Designing a minibinder against a bacterial Activator of Hsp90 ATPase homologue 1/2-like C-terminal domain-containing protein

Target sequence: MQIEGRTNRVELASVEIEQELTIAAPPAHVYDCYVNGISQWWSRDWVMGGPRTTEIVIEQQPGGRLLEVWEGGGGCLWAFVQSLSPGRMISFSIPEGVMWSGAGMFRLVFADAEDGNGTVLKLSHHCFNQYSEDAHSGYVEGWTELIGRRLKEHAEDRAVDNAVRPGGTLA

Starting binder, 79 residues: DIEVEVEKDEDDPGMYVAVITIRVGDTTIQVQVNKHESGKINLYIQITDGDQVRFDFVRVPDEEAAAEAIERVVERVQQ

This is the structural model for those sequences.
Amino acid sequence: MQIEGRTNRVELASVEIEQELTIAAPPAHVYDCYVNGISQWWSRDWVMGGPRTTEIVIEQQPGGRLLEVWEGGGGCLWAFVQSLSPGRMISFSIPEGVMWSGAGMFRLVFADAEDGNGTVLKLSHHCFNQYSEDAHSGYVEGWTELIGRRLKEHAEDRAVDNAVRPGGTLA
Amino acid sequence: DIEVEVEKDEDDPGMYVAVITIRVGDTTIQVQVNKHESGKINLYIQITDGDQVRFDFVRVPDEEAAAEAIERVVERVQQ
Repeated sequence: MQIEGRTNRVELASVEIEQELTIAAPPAHVYDCYVNGISQWWSRDWVMGGPRTTEIVIEQQPGGRLLEVWEGGGGCLWAFVQSLSPGRMISFSIPEGVMWSGAGMFRLVFADAEDGNGTVLKLSHHCFNQYSEDAHSGYVEGWTELIGRRLKEHAEDRAVDNAVRPGGTLA
Repeated sequence: DIEVEVEKDEDDPGMYVAVITIRVGDTTIQVQVNKHESGKINLYIQITDGDQVRFDFVRVPDEEAAAEAIERVVERVQQ
């Protein structure tokens, strides 16, 4: 095995993801499900601590933390709240050094559906990665499962049931 | 010169977290490997070269693909 030849840097690539979907529930309800229900609908496929992870917390103010909590008192930061308009929008800055993404941002906009019934949810995730088309497709798969299916189902189920909220257990 | 260190958390047979540290000269590659019940594996990759830190993310269908992805990162660092 040849080691210590010429050292080359890994080239950075940007990842830009835009997704849009319709949810059959009002924007304020979908927003509430996102920020207050995230531990209930988020998948263990997409946590950093695996079996140790107990909850996901959003401190709902500018500069608040989006963080993952582990049993035993540890955890990790995912992002900081950059700005929010309750019921309508929340955006996050992703600092360098977190493990789930390159530095960047992601943002959710909760708008009225054009037909007046429900929400159009737009998700944007822009970041630098050090490598590849694989990162883009992986993030797309993750956001499709998390937002496109799990949040959507969670919000629609509770809109029908008039918002009986389950306990905060990760699925 | 490649040195490999593995730290493994095997508390859940359907899901696990492992950290692989690979040193290639003065460059450190840290890979967090998350496998869960679906069988898919998330690789969170941090490459440190002096004070420069770079990130990559790779999601792969199985352990063989994960090993191949890690090998590709090592090869790229060696170049």

The binder lays its β-sheet across a site made mostly of target loops, including Asp45 to Arg52, Met99 to Gly102 and the stretch around Tyr131, beside a helix carrying Tyr139 and Glu141. All structures and binding outcomes here are computed predictions, not measurements. Each round edits the template, meaning the best binder so far.

Round 1. Problem: What does S38V/N42Y/R54W/F57V do to the starting design? Solution: It brings a large predicted loss and is discarded. Originally, binder Asn42 hydrogen-bonds to the backbone of target Asp45, and binder Phe57 rests against target Trp46, Gly138 and Tyr139. The variant cannot be placed reliably, so its contacts are unknown.

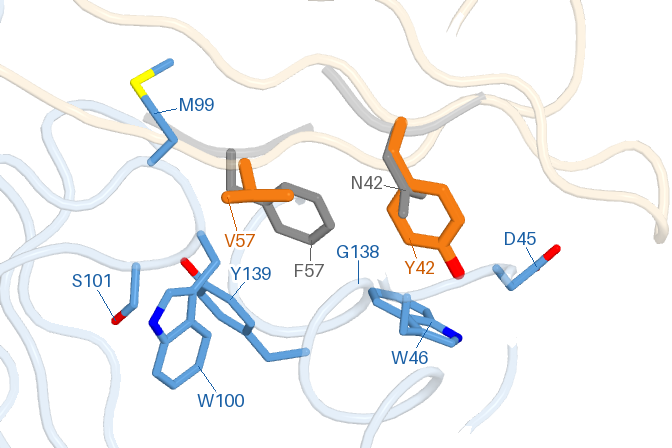
F57V/N42Y laid onto the earlier pose, with old side chains gray, new ones orange, and target residues including Asp45, Trp46 and Tyr139 blue. These views use one predicted model apiece and draw its polar contacts as dashes; the description keeps to bonds found in a majority of the models.

Round 2. Problem: How does H36Y, on strand 3, fare? Solution: Predicted affinity increases, and this becomes the template. Tyrosine keeps histidine's contact with target Asp45 and adds a hydrogen bond to the backbone of target Val47, plausibly through its longer reach. The pose shifts: binder Gln32 and Asn34 lose their bonds to the target backbone, binder Gln30 and Gln32 engage target Trp100, and binder Asp12 pairs with target Arg52.

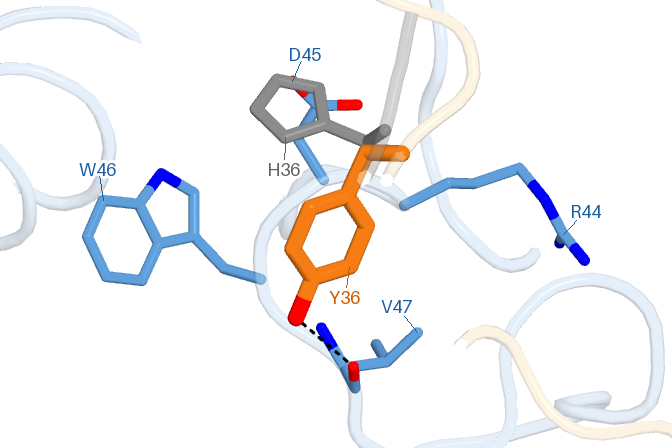
H36Y beside target Arg44, Asp45, Trp46 and Val47.

Round 3. Problem: What follows from M15H/Q46L/V53H? Solution: The variant is expected to be a weaker binder, so the template stands. Binder position 15 still meets target Gly50 and Pro51, position 46 still meets target Trp100, and position 53 stays peripheral. These contacts leave the loss unexplained.

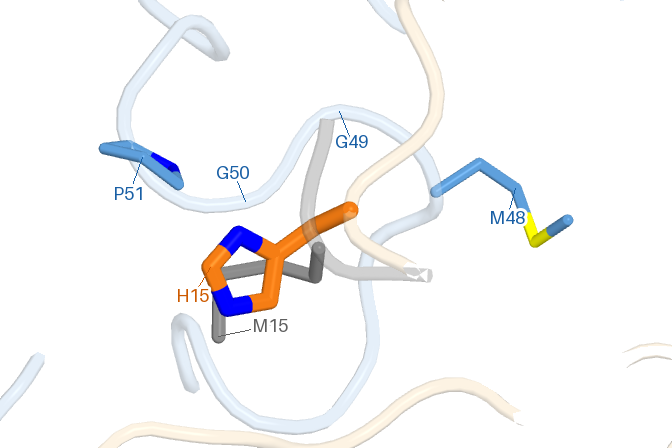
M15H with target residues Met48 to Pro51.

Round 4. Problem: Does I41V, on strand 4, make a difference? Solution: It is predicted to be tolerated, with about the same affinity, and is not adopted. Neither side chain makes lasting contact with the target, although binder Phe57 now touches target Ala135.

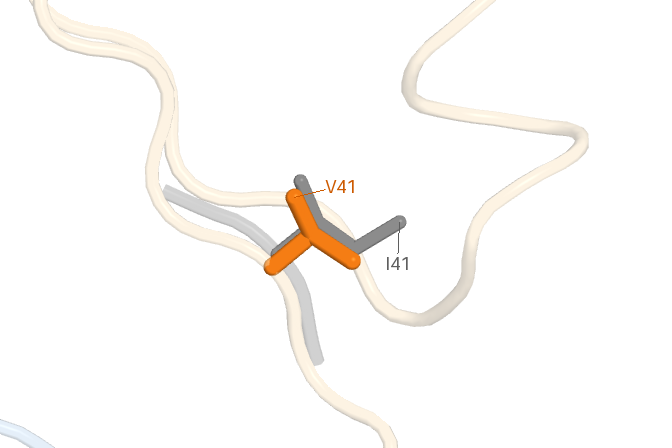
I41V, with no target residue near enough to draw.

Round 5. Problem: What is the effect of E37T/D49Q/F57L/R59K? Solution: Predicted affinity decreases sharply, and the template stays. On strand 5, binder Leu57 loses phenylalanine's contact with target Trp46, while binder Lys59 lacks arginine's salt bridges to target Asp45 and Glu141. Binder Lys40 also loses its bridge to that glutamate. Positive charge alone may not replace arginine's broad, forked tip, though no edit is isolated here.

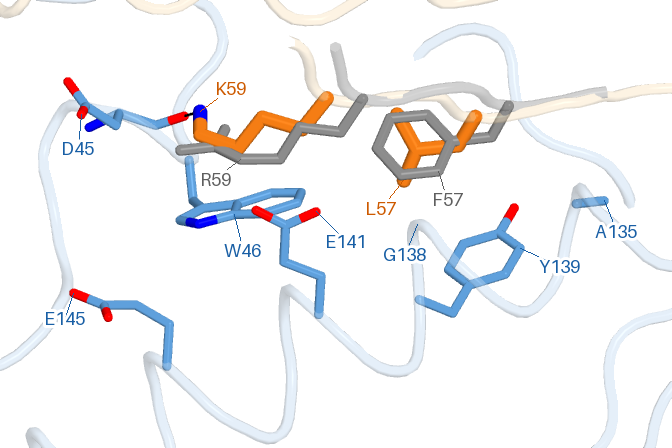
R59K/F57L among target Asp45, Trp46, Tyr139 and Glu141.

Round 6. Problem: What happens with F55M, on strand 5? Solution: It is predicted to be damaging and is dropped. The binder's phenylalanine touches target Glu96, Gly97, Trp100, Ser101, Gly102 and Asn129. Methionine retains packing only against Ser101, and a backbone hydrogen bond to target Tyr131 disappears. A flat ring probably fills this space better than a flexible chain.

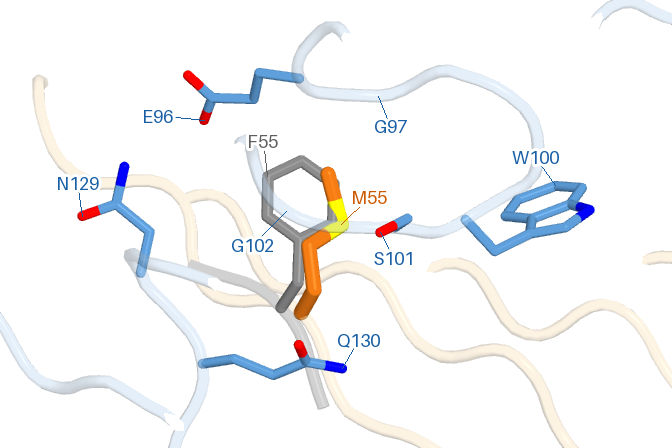
F55M with target Glu96, Trp100, Ser101 and Asn129.

Round 7. Problem: How does D11E/V19I/V31I/R54K compare? Solution: It gives a predicted gain, and all four edits carry forward. Binder Lys54 keeps arginine's contact with target Tyr131 but not Gln130, both isoleucines only graze target Trp100, and binder Glu11 makes no stable contact. Binder Asn34 regains its bond to the backbone of target Met48, while binder Asp12 loses its salt bridge. No single cause stands out.

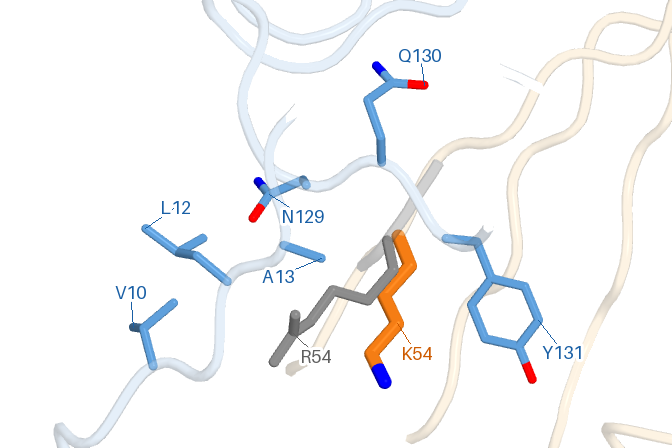
R54K near target Leu12, Gln130 and Tyr131.

Round 8. Problem: What does R59Q do? Solution: The edit is predicted to be severely damaging and is not kept. Glutamine still lies against target Trp46, but loses the salt bridges to target Asp45 and Glu141 and the hydrogen bond to the Asp45 backbone. This lone edit suggests that a shorter, neutral side chain poorly suits the acidic pair.

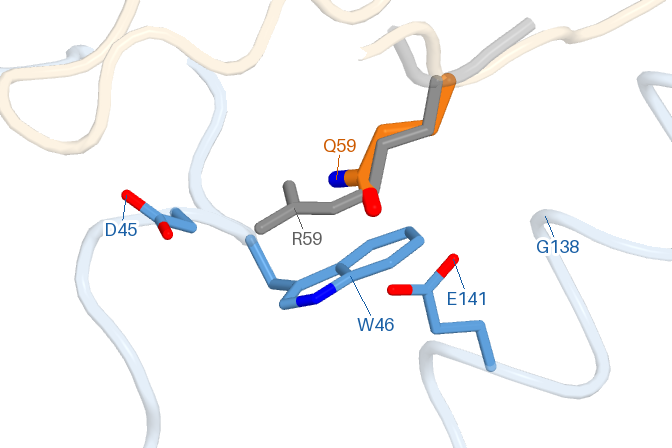
R59Q with target Asp45, Trp46, Gly138 and Glu141.

Round 9. Problem: Where does Q30L/K40N/F57L lead? Solution: Predicted affinity decreases, leaving the template unchanged. Binder position 30 stays against target Trp100, while position 40 trades a salt bridge with target Glu141 for a hydrogen bond to target Asp45. Binder Leu57 holds only target Tyr139, giving up Trp46, Ala135 and Gly138. Either the missing charge or the missing ring could matter.

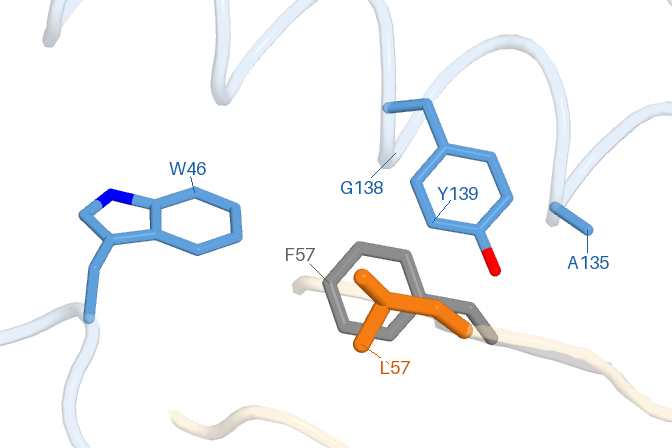
F57L beside target Trp46, Ala135, Gly138 and Tyr139.

Round 10. Problem: What comes of I19R/I45T/R59L? Solution: A much weaker binder is expected, and it is set aside. No dependable pose emerges. Leucine cannot reproduce the salt bridges of binder Arg59, a likely contributor, though the other edits also put polar side chains at the fringe of target Trp100.

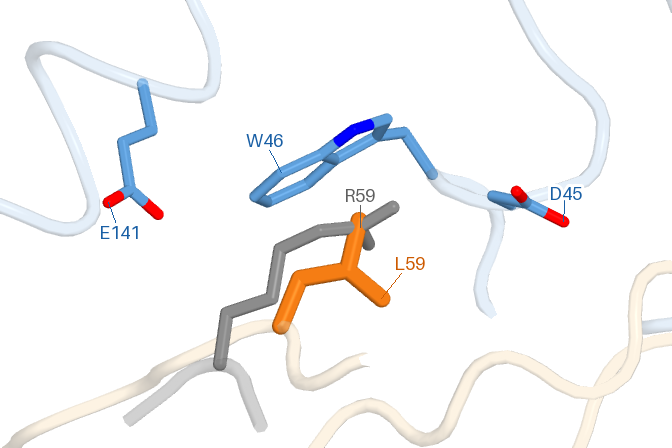
R59L with target Asp45, Trp46 and Glu141.

Round 11. Problem: How does the template respond to I31V/E37L/R59Q? Solution: The predicted loss is large, and the edits are dropped. Binder positions 31 and 37 have little target contact before or after. Binder Gln59 again retains only target Trp46, and binder Lys40 loses its salt bridge. A new bridge from binder Arg76 to target Asp134 apparently cannot compensate.

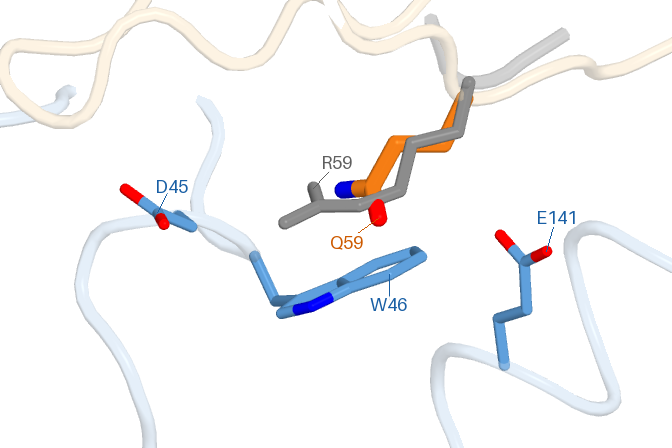
R59Q near target Asp45, Trp46 and Glu141.

Round 12. Problem: What about D12A/E37D/F55N/R59M? Solution: Predicted affinity decreases steeply, so the template remains. The variant has no trustworthy placement. Binder Asp12 and Glu37 make little or no target contact in the template, so removing the Phe55 ring and the Arg59 charge is the likelier cause.

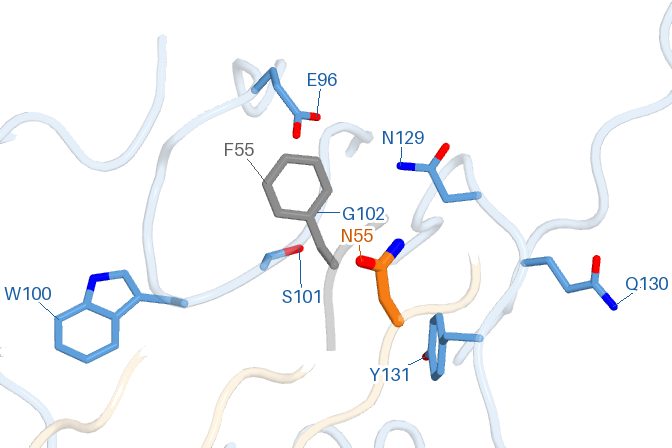
F55N among target Glu96, Trp100, Asn129 and Tyr131.

Round 13. Problem: What results from M15F/I31A/N42M/V77F? Solution: The set is predicted to be damaging and is not adopted. Binder Phe15 touches target Gly50 as well as Pro51, while the other edited positions remain marginal. The harm may be indirect: binder Lys40 loses its salt bridge, and binder Phe57 loses target Trp46 and its backbone bond with target Ala135.

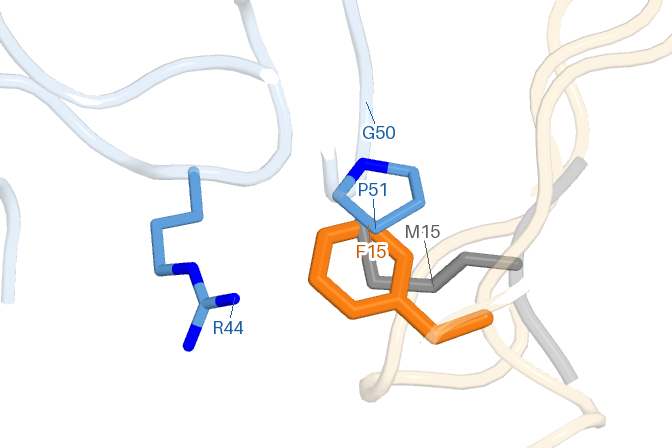
M15F beside target Arg44, Gly50 and Pro51.

Round 14. Problem: How does D9L/M15E/F55Y/V58I fare? Solution: It is expected to be a stronger binder and becomes the template. Binder Tyr55 preserves the ring's packing and adds a hydrogen bond to target Glu96, a natural partner for a hydroxyl. The other edited positions show unchanged contacts, while binder Glu10 gains a salt bridge with target Arg52. Tyrosine plausibly contributes but is not tested alone.

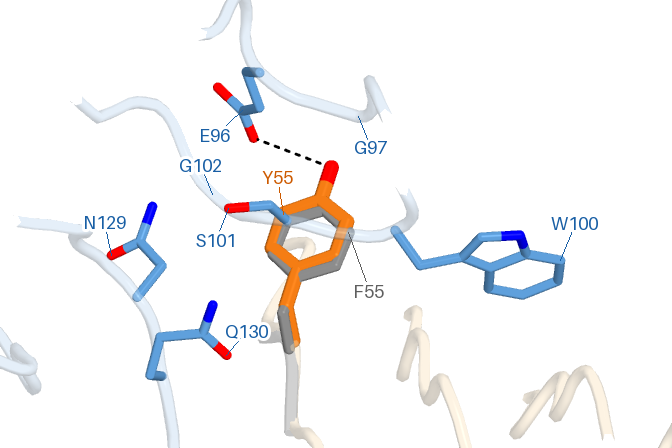
F55Y with target Glu96, Gly97, Trp100 and Asn129.

Round 15. Problem: What does K8N/E10A/A18R do? Solution: It is predicted to be advantageous and is kept. On strand 1, binder Ala10 still touches target Pro51 and Arg52 but gives up glutamate's salt bridge. Binder positions 8 and 18 have no persistent target contact before or after, so the contacts do not explain the gain.

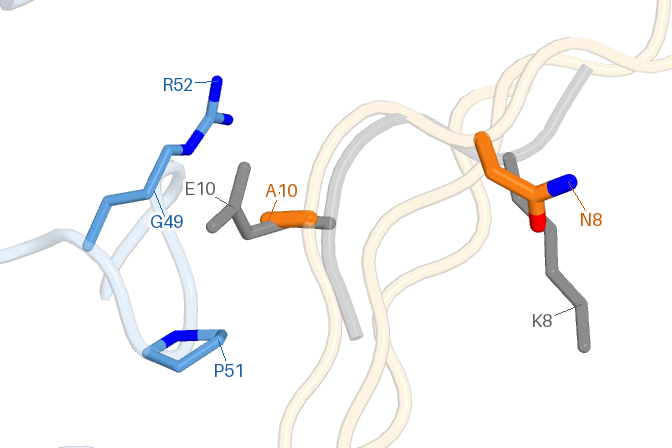
E10A/K8N with target Gly49, Pro51 and Arg52.

Round 16. Problem: What is the effect of Q32E/K40L/Y55M/D56N? Solution: A large predicted loss follows, and the template holds. All four positions contact the target in the template, forming hydrogen bonds or a salt bridge with target Met48, Glu141, Glu96 and Ser132, respectively. The variant's pose is too uncertain to read, though losing the ring at binder position 55 echoes round 6.

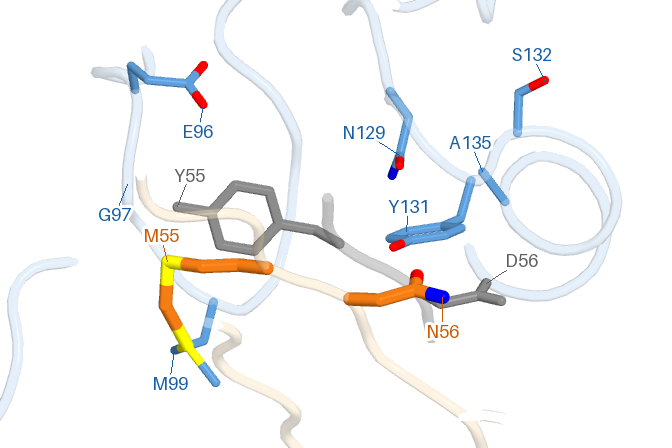
Y55M/D56N near target Glu96, Asn129, Tyr131 and Ser132.

The best design comes from round 15 and is expected to be a much stronger binder than the start. It combines the edits of rounds 2, 7, 14 and 15.

Final sequence: DIEVEVENLAEDPGEYVRIITIRVGDTTIQIQVNKYESGKINLYIQITDGDQVKYDFIRVPDEEAAAEAIERVVERVQQ

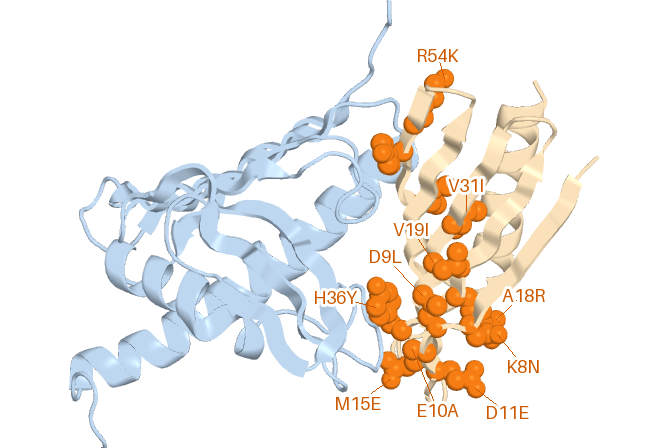
The whole final complex, with the target pale blue, the binder pale orange, and side chains that differ from the start as orange spheres.

What does this target want from a binder? On binder strand 5, the predictions favor Arg59 to bridge target Asp45 and Glu141, and an aromatic ring at position 55 against the target's Glu96 to Gly102 loop, where tyrosine can add a hydrogen bond. They also favor binder Tyr36, which reaches the backbone of target Val47. Single edits support the importance of these three positions.

Combined edits suggest keeping binder Phe57 against target Trp46 and Tyr139, and binder Lys40 paired with target Glu141. In the final model, the amides of binder Gln32 and Asn34 also bond to the target backbone, and binder Tyr44 covers target Met48 and Trp100. The predictions argue against non-aromatic side chains at binder positions 55 and 57, neutral ones at 40, and replacing Arg59, probably even with lysine.